Biochemist: The target is a glycosyl transferase family 28 C-terminal domain-containing protein from Alphaproteobacteria.

Target sequence: MIFASVGSMLPFDRFVQAVDEWAAQNPQEEVFIQIGEGAYEPRHAPFVRMMPHQEYRRRLEECTLFVAHVGMGSILQGLEIRKQMLLMPRRAELKEHTTDHQLHTADRFRHTPGLMIVDDVPALHAAMTRLLAEPLAPSEGISPHAQPALIAKVADFLRTGRTIRN

Starting minibinder sequence: SKEGFDFDDPEDRKLLKRAFFKFKDEFLKISFTRLINILADQLGIDLEKDEEKADSLLSIFNDF

Predicted complex (target, then binder):
Amino acid sequence: MIFASVGSMLPFDRFVQAVDEWAAQNPQEEVFIQIGEGAYEPRHAPFVRMMPHQEYRRRLEECTLFVAHVGMGSILQGLEIRKQMLLMPRRAELKEHTTDHQLHTADRFRHTPGLMIVDDVPALHAAMTRLLAEPLAPSEGISPHAQPALIAKVADFLRTGRTIRN
Amino acid sequence: SKEGFDFDDPEDRKLLKRAFFKFKDEFLKISFTRLINILADQLGIDLEKDEEKADSLLSIFNDF
Repeated sequence: MIFASVGSMLPFDRFVQAVDEWAAQNPQEEVFIQIGEGAYEPRHAPFVRMMPHQEYRRRLEECTLFVAHVGMGSILQGLEIRKQMLLMPRRAELKEHTTDHQLHTADRFRHTPGLMIVDDVPALHAAMTRLLAEPLAPSEGISPHAQPALIAKVADFLRTGRTIRN
Repeated sequence: SKEGFDFDDPEDRKLLKRAFFKFKDEFLKISFTRLINILADQLGIDLEKDEEKADSLLSIFNDF
């Protein structure tokens, strides 16, 4: 079972359509898509726009492959439970994001065990098929510990407003 | 300054997103559960008692 997610704010129709097209070509595979505010509505896979966090977590835990945008929330939740992830970054040039922030995040994680990043639809389709047959080695997970200095910096930033210079 | 975080206020949502950008490299090193608890404590959100605020925080986080 594949769980696909794009977050809630920005359309990602290129991604949603690609996943739905893969589902059409693979009718034996169960695919569920969280599509957010995009205009493309899947024709072959069941979908929702948004879901409560408990449902999101349940679908993430139960899936055999998590397919998502390159978002911090998606990556951290997948790493926490050592879920294999297939990620596609949004592109500013395609009006999918205001910046190429996700491309920078993708570069950070491109060699991380347990996740695979693809840049286009043909690569996404090939990886979806491959990773159902040959799953990625599990990630090592992620630390449950935060430095006290980080906690203090975040507290100060949120308290004092919009800009913290470091 | 505001007395509390208001998910209906675009400036408060913008502030939280700016925190994600500012501390991205550090946040990407710690677990989701730990990060959410840190943010909830700073924002005055009881994750167990206020499901609407909890879902709002997690929705913003999932968008980033």

Structural biologist: Every structure and binding effect here is computed rather than measured.

Biochemist: Binder I38, in helix 2, rests against target I151. Is predicted binding tighter or looser after I38Y?

Structural biologist: Much looser. The mutant has no reliable modelled pose, so the starting design remains the incumbent, our best so far. Tyrosine may be too bulky or polar for this aliphatic contact.

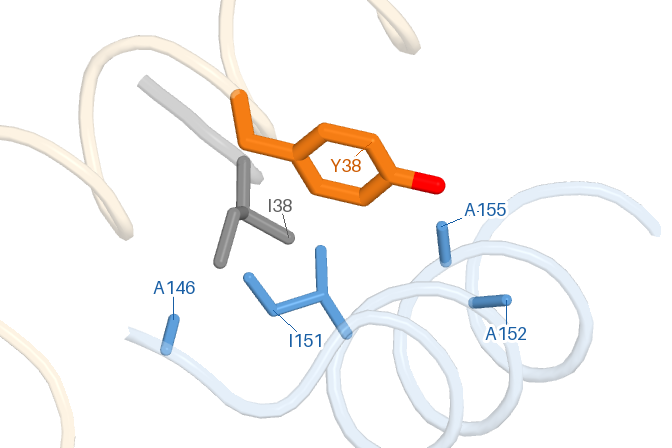
I38Y near target I151 and A155, with the old side chain gray, the new one orange and target residues blue. These views use one predicted model apiece and draw its polar contacts as dashes; the discussion ignores those that don't recur across predictions.

Biochemist: In helix 3, binder D63 hydrogen-bonds to target S8 and the backbone of S8 and M9. Up, down or flat: what is predicted for binding with D63N?

Structural biologist: Far down, with no dependable placement on the target. Asparagine is similar in size, which suggests that this target loop favors a charged carboxylate to accept its hydrogen bonds.

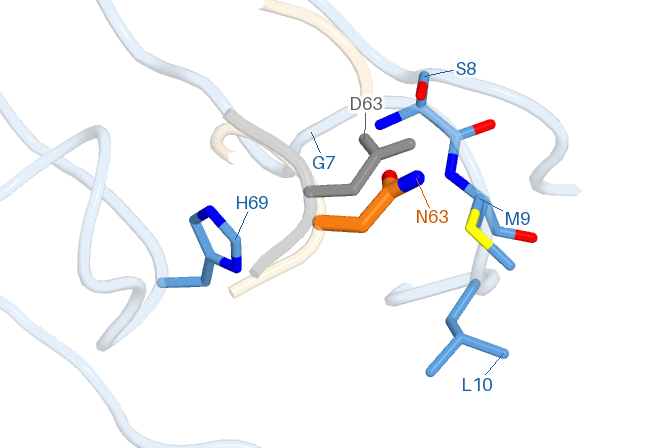
D63N laid onto the earlier design's pose, beside target G7, S8 and M9.

Biochemist: In helix 1, binder F23 lies against target L150, K153, V154 and F157, while binder D25 forms a salt bridge with target R108. Does F23I with D25E improve predicted binding?

Structural biologist: No, it is far worse, and the complex becomes uncertain. Losing the ring could leave a hydrophobic gap, but I can't separate that from lengthening the acid.

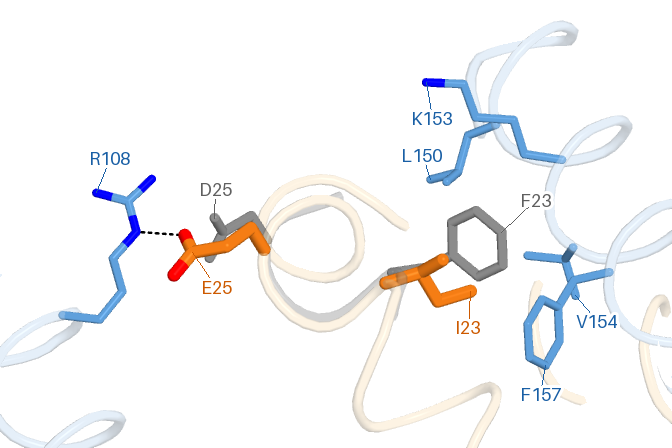
F23I and D25E with target R108, L150, V154 and F157.

Biochemist: Binder L58, in helix 3, contacts target H53. Tighter or looser after L58Y?

Structural biologist: Tighter, by prediction, and this mutant becomes the incumbent. Y58 still meets target H53, and an aromatic ring may fit the flat histidine better. The gain comes even though binder F61 loses contact with target G73 and L76.

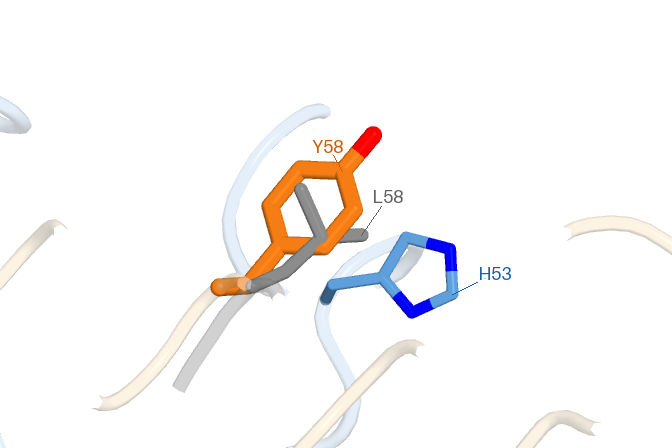
L58Y beside target H53.

Biochemist: Binder L43, in helix 2, only grazes target L158. Does L43R send binding up, down or nowhere?

Structural biologist: Sharply down in the prediction, with no trustworthy pose. So marginal a contact doesn't explain that; perhaps the leucine supports the binder's own fold, where a charge would be unwelcome.

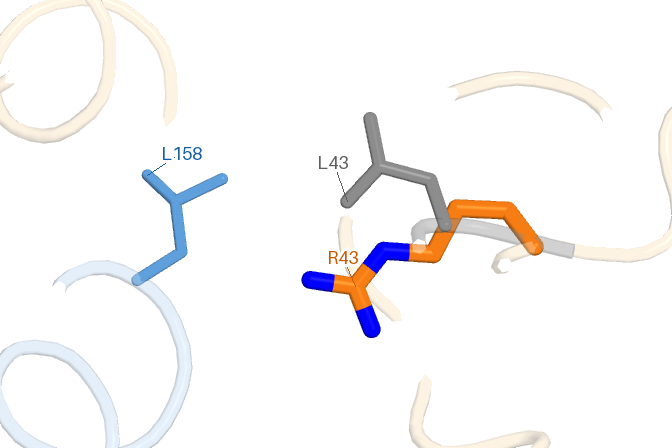
L43R beside target L158.

Biochemist: Binder E26, in helix 1, leans on target L150. Does E26S make it bind better?

Structural biologist: No, it is predicted to bind worse. S26 still touches target L150, though a shorter side chain probably covers it less well. Elsewhere, binder S59 loses a backbone hydrogen bond to target S8, while binder S1 and F20 pick up target N166 and M72, respectively.

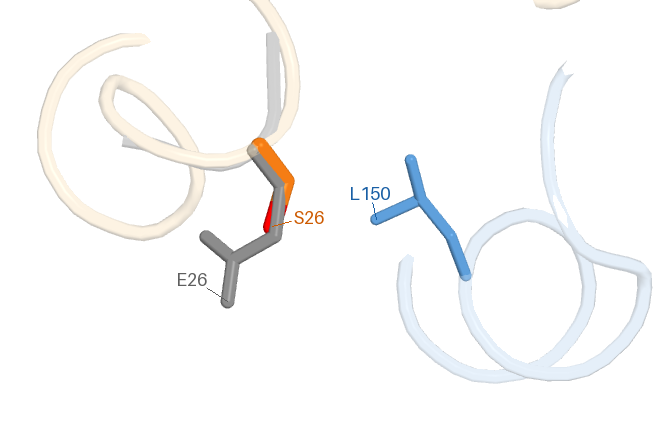
E26S beside target L150.

Biochemist: Binder S59, in helix 3, hydrogen-bonds to target S8 through both side chain and backbone. Tighter or looser with S59M?

Structural biologist: Neither, really: predicted binding is about the same, so the incumbent stays. M59 keeps the backbone bond and lies against target M9 and M50. That packing may offset the lost hydroxyl bond.

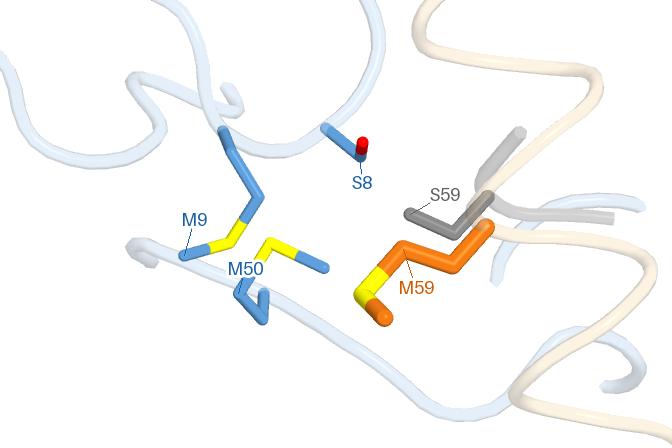
S59M with target S8, M9 and M50.

Biochemist: Also in helix 3, binder D55 touches target P52 and hydrogen-bonds to the side chain and backbone of target H53. Up, down or flat for D55E?

Structural biologist: Predicted binding goes up, and D55E joins L58Y in the incumbent. E55 keeps the proline contact and the bond to the backbone, and now packs against the histidine. The extra methylene may let the binder settle differently: its F20 gains target M72, its Q42 bonds to the backbone of target I151, and its F32 trades target G73 for H53, although its L28 loses target L76.

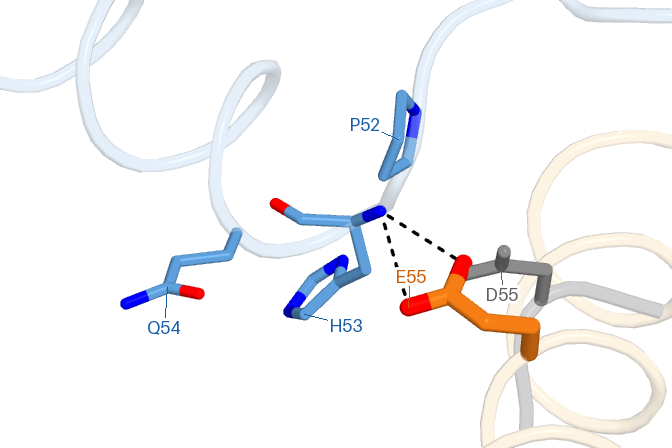
D55E with target P52, H53 and Q54.

Biochemist: Binder E11, in helix 1, contacts target R165, and binder E55 sits against target P52 and H53. Does E11Q with E55T help?

Structural biologist: No, modelled binding is far worse, and no convincing pose emerges. Threonine may not reach the target backbone, and glutamine removes a negative charge near an arginine. Either or both could be responsible.

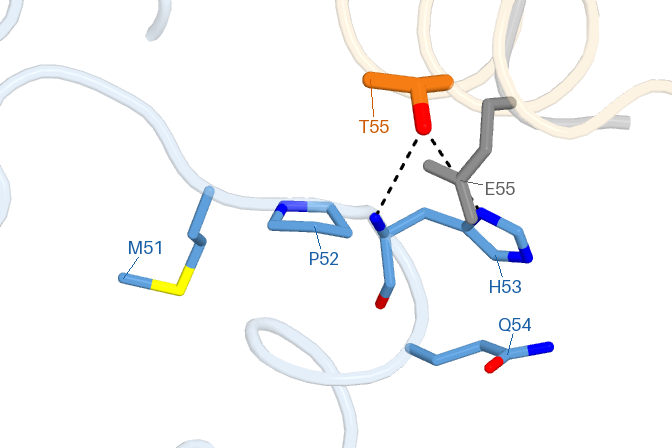
E55T with target P52, H53 and Q54.

Biochemist: Binder K2, in the N-terminal loop, just brushes target R162 and N166. Tighter or looser after K2I?

Structural biologist: Much looser, as computed, so lysine stays. I2 packs against target L158, R159 and R162, and the backbone of binder E3 bonds to that last arginine. However, binder K24, D25 and Q42 lose hydrogen bonds to target T105, R108 and I151, respectively. The cost may lie in those distant changes, since the local contacts don't explain it.

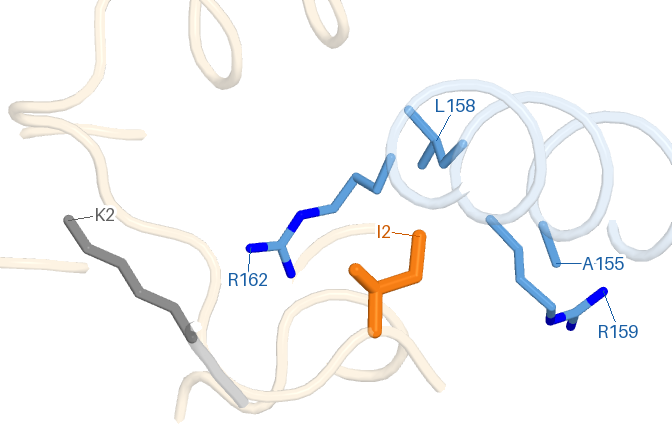
K2I near target L158, R159 and R162, with the old binder laid onto the new pose.

Biochemist: Binder F32, in helix 2, nestles among target H53, L76 and Q77, with its backbone bonded to target E80. Is binding up, down or flat with F32T?

Structural biologist: Down by a large predicted margin, leaving the bound arrangement unclear. A small, polar threonine probably cannot fill the space the ring occupies.

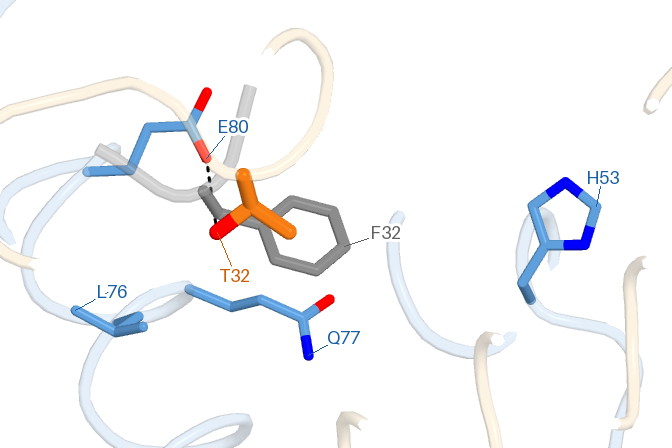
F32T with target H53, L76, Q77 and E80.

Biochemist: Binder N62, in helix 3, hydrogen-bonds to target Q77. Is the N62T mutant expected to bind better?

Structural biologist: No, worse. T62 touches target G7 and gives up the bond to Q77. Its hydroxyl likely lacks the reach of asparagine's amide.

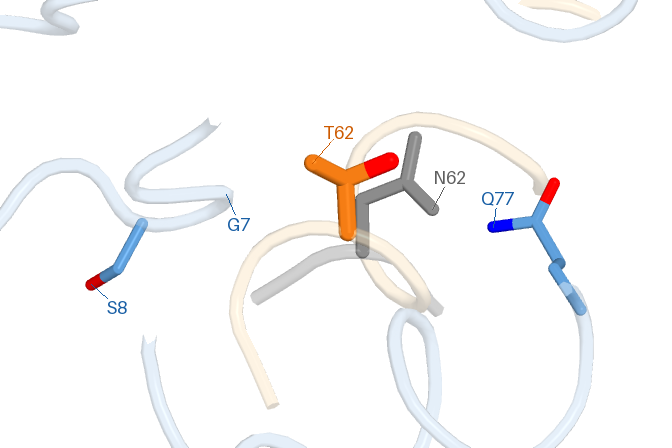
N62T with target G7, S8 and Q77.

Biochemist: Binder I30, in the loop between helices 1 and 2, covers target A146. Tighter or looser after I30E?

Structural biologist: Far looser in the prediction, without a credible pose to inspect. A carboxylate would presumably shed water against that alanine and get little in return.

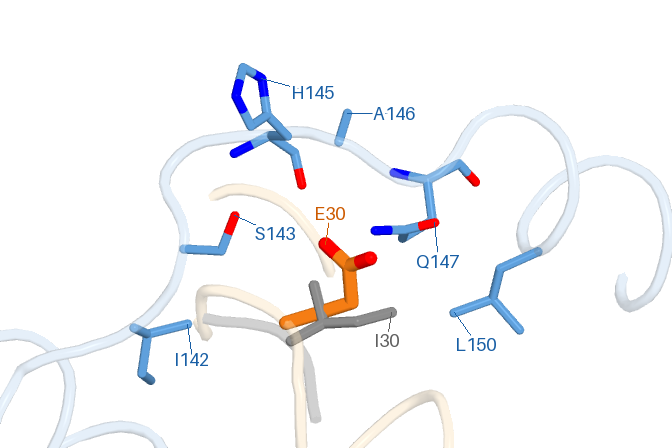
I30E with target S143, A146 and L150.

Biochemist: Back to binder K2 and its faint contact with target R162 and N166. Up, down or flat for K2N?

Structural biologist: Flat, as modelled, and the incumbent is unchanged. N2 only skims target R162, suggesting that neither polar side chain contributes much here.

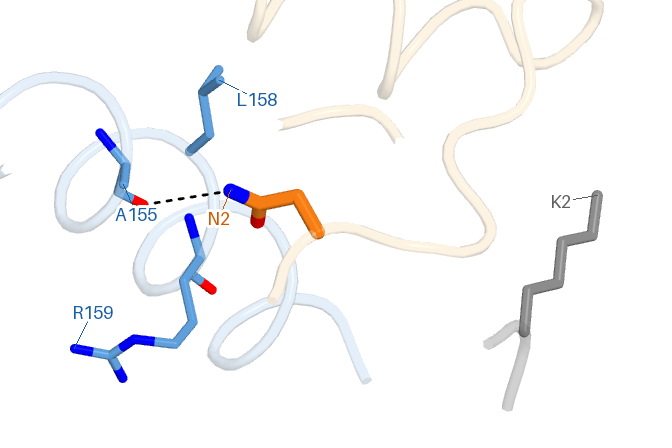
K2N near target A155, L158 and R159, with the old binder laid onto the new pose.

Biochemist: Binder Q42, in helix 2, touches target V154 and A155 and hydrogen-bonds to the backbone of target I151. Does Q42S improve binding?

Structural biologist: No, predicted binding stays about the same, so glutamine is retained. S42 keeps only the contact with target A155, which implies that the hydrogen bond is worth little on balance.

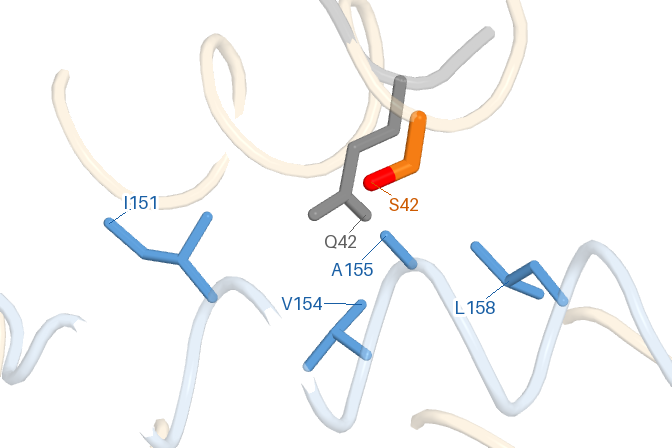
Q42S with target I151, V154 and A155.

Biochemist: Binder F20, in helix 1, and F61, in helix 3, both press on target M72. Tighter or looser with F20L and F61V together?

Structural biologist: Tighter, by prediction, and both enter the incumbent. L20 hardly reaches the methionine, while V61 keeps that contact and forms a backbone-to-backbone hydrogen bond with target G73. Binder K24 gains contacts with target H101 and T105, and binder F32 with target G73, although binder Q42 and F64 lose some interactions. Smaller side chains may let this region sit closer, but neither substitution can be credited alone.

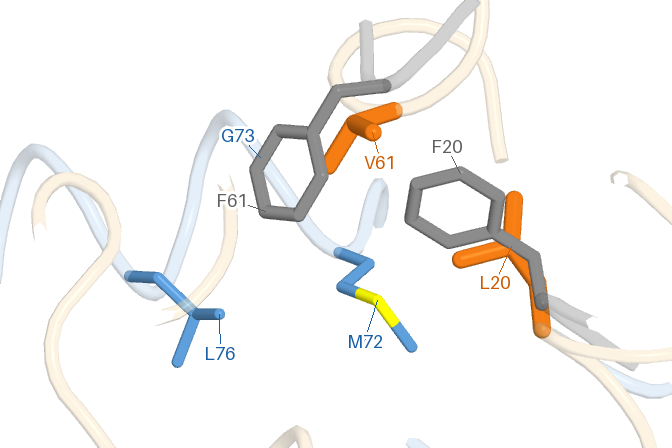
F61V and F20L with target M72, G73 and L76.

Biochemist: In this incumbent, binder K2 in the N-terminal loop makes only glancing contact with target R162. Up, down or flat for K2I here?

Structural biologist: Up, in the prediction, and the mutant becomes the incumbent. I2 lies against target L158 and R159, while binder E3 and D12 gain contacts with target R162. The same substitution fares far worse in the earlier background, where distant hydrogen bonds are lost. Here they aren't, so the hydrophobic contact may pay off only when the rest of the interface accommodates it.

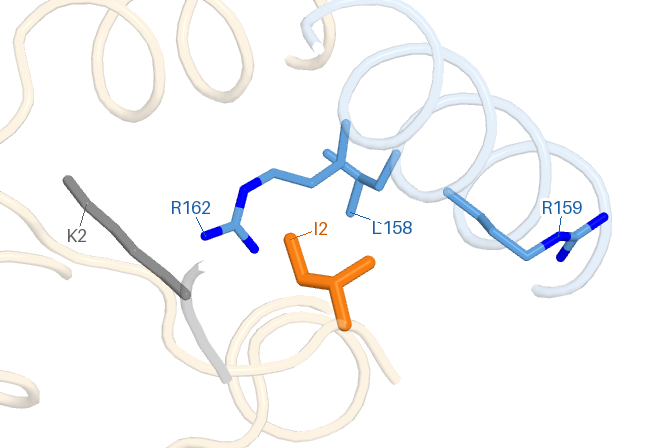
K2I beside target L158, R159 and R162, with the old binder laid onto the new pose.

Biochemist: Which design comes out best overall?

Structural biologist: This incumbent, carrying K2I, F20L, D55E, L58Y and F61V. It is predicted to bind far better than the starting design, and its interface is modelled with confidence.

Its sequence: SIEGFDFDDPEDRKLLKRALFKFKDEFLKISFTRLINILADQLGIDLEKDEEKAESLYSIVNDF

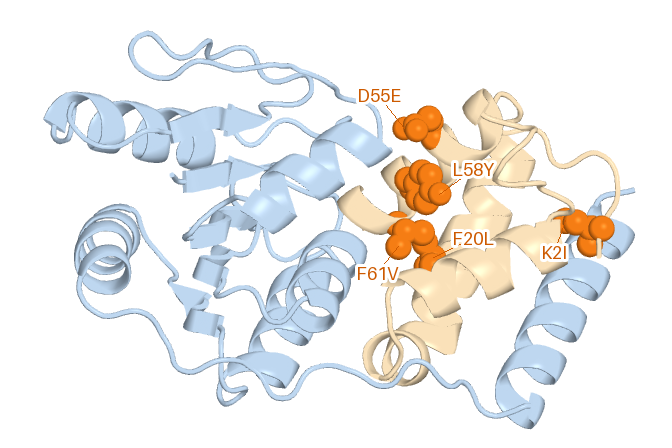
The whole final complex, with the target pale blue, the binder pale orange and side chains that differ from the start as orange spheres.

Biochemist: So what does this target want from a binder?

Structural biologist: The predictions favor hydrophobic cover along target A146 to L158, supplied by binder F23, F27, I30 and I38. Isoleucine at binder position 2 extends that cover, but helps only in the background containing F20L and F61V. That pair is preferred to the phenylalanines near target M72, whereas around target H53 the predictions favor aromatic rings at binder positions 32 and 58, with glutamate at 55.

The favored polar anchors are a carboxylate at binder 63, facing the backbone of target S8 and M9, and an amide at binder 62 that reaches target Q77. Binder positions 42 and 59 look more forgiving, accepting serine and methionine, respectively.

On the binder, the predictions argue against charge at 30 or 43, tyrosine at 38, smaller side chains at 26 or 32, and neutralizing 63. They also disfavor F23I with D25E, and E11Q with E55T, though those are judged only as pairs.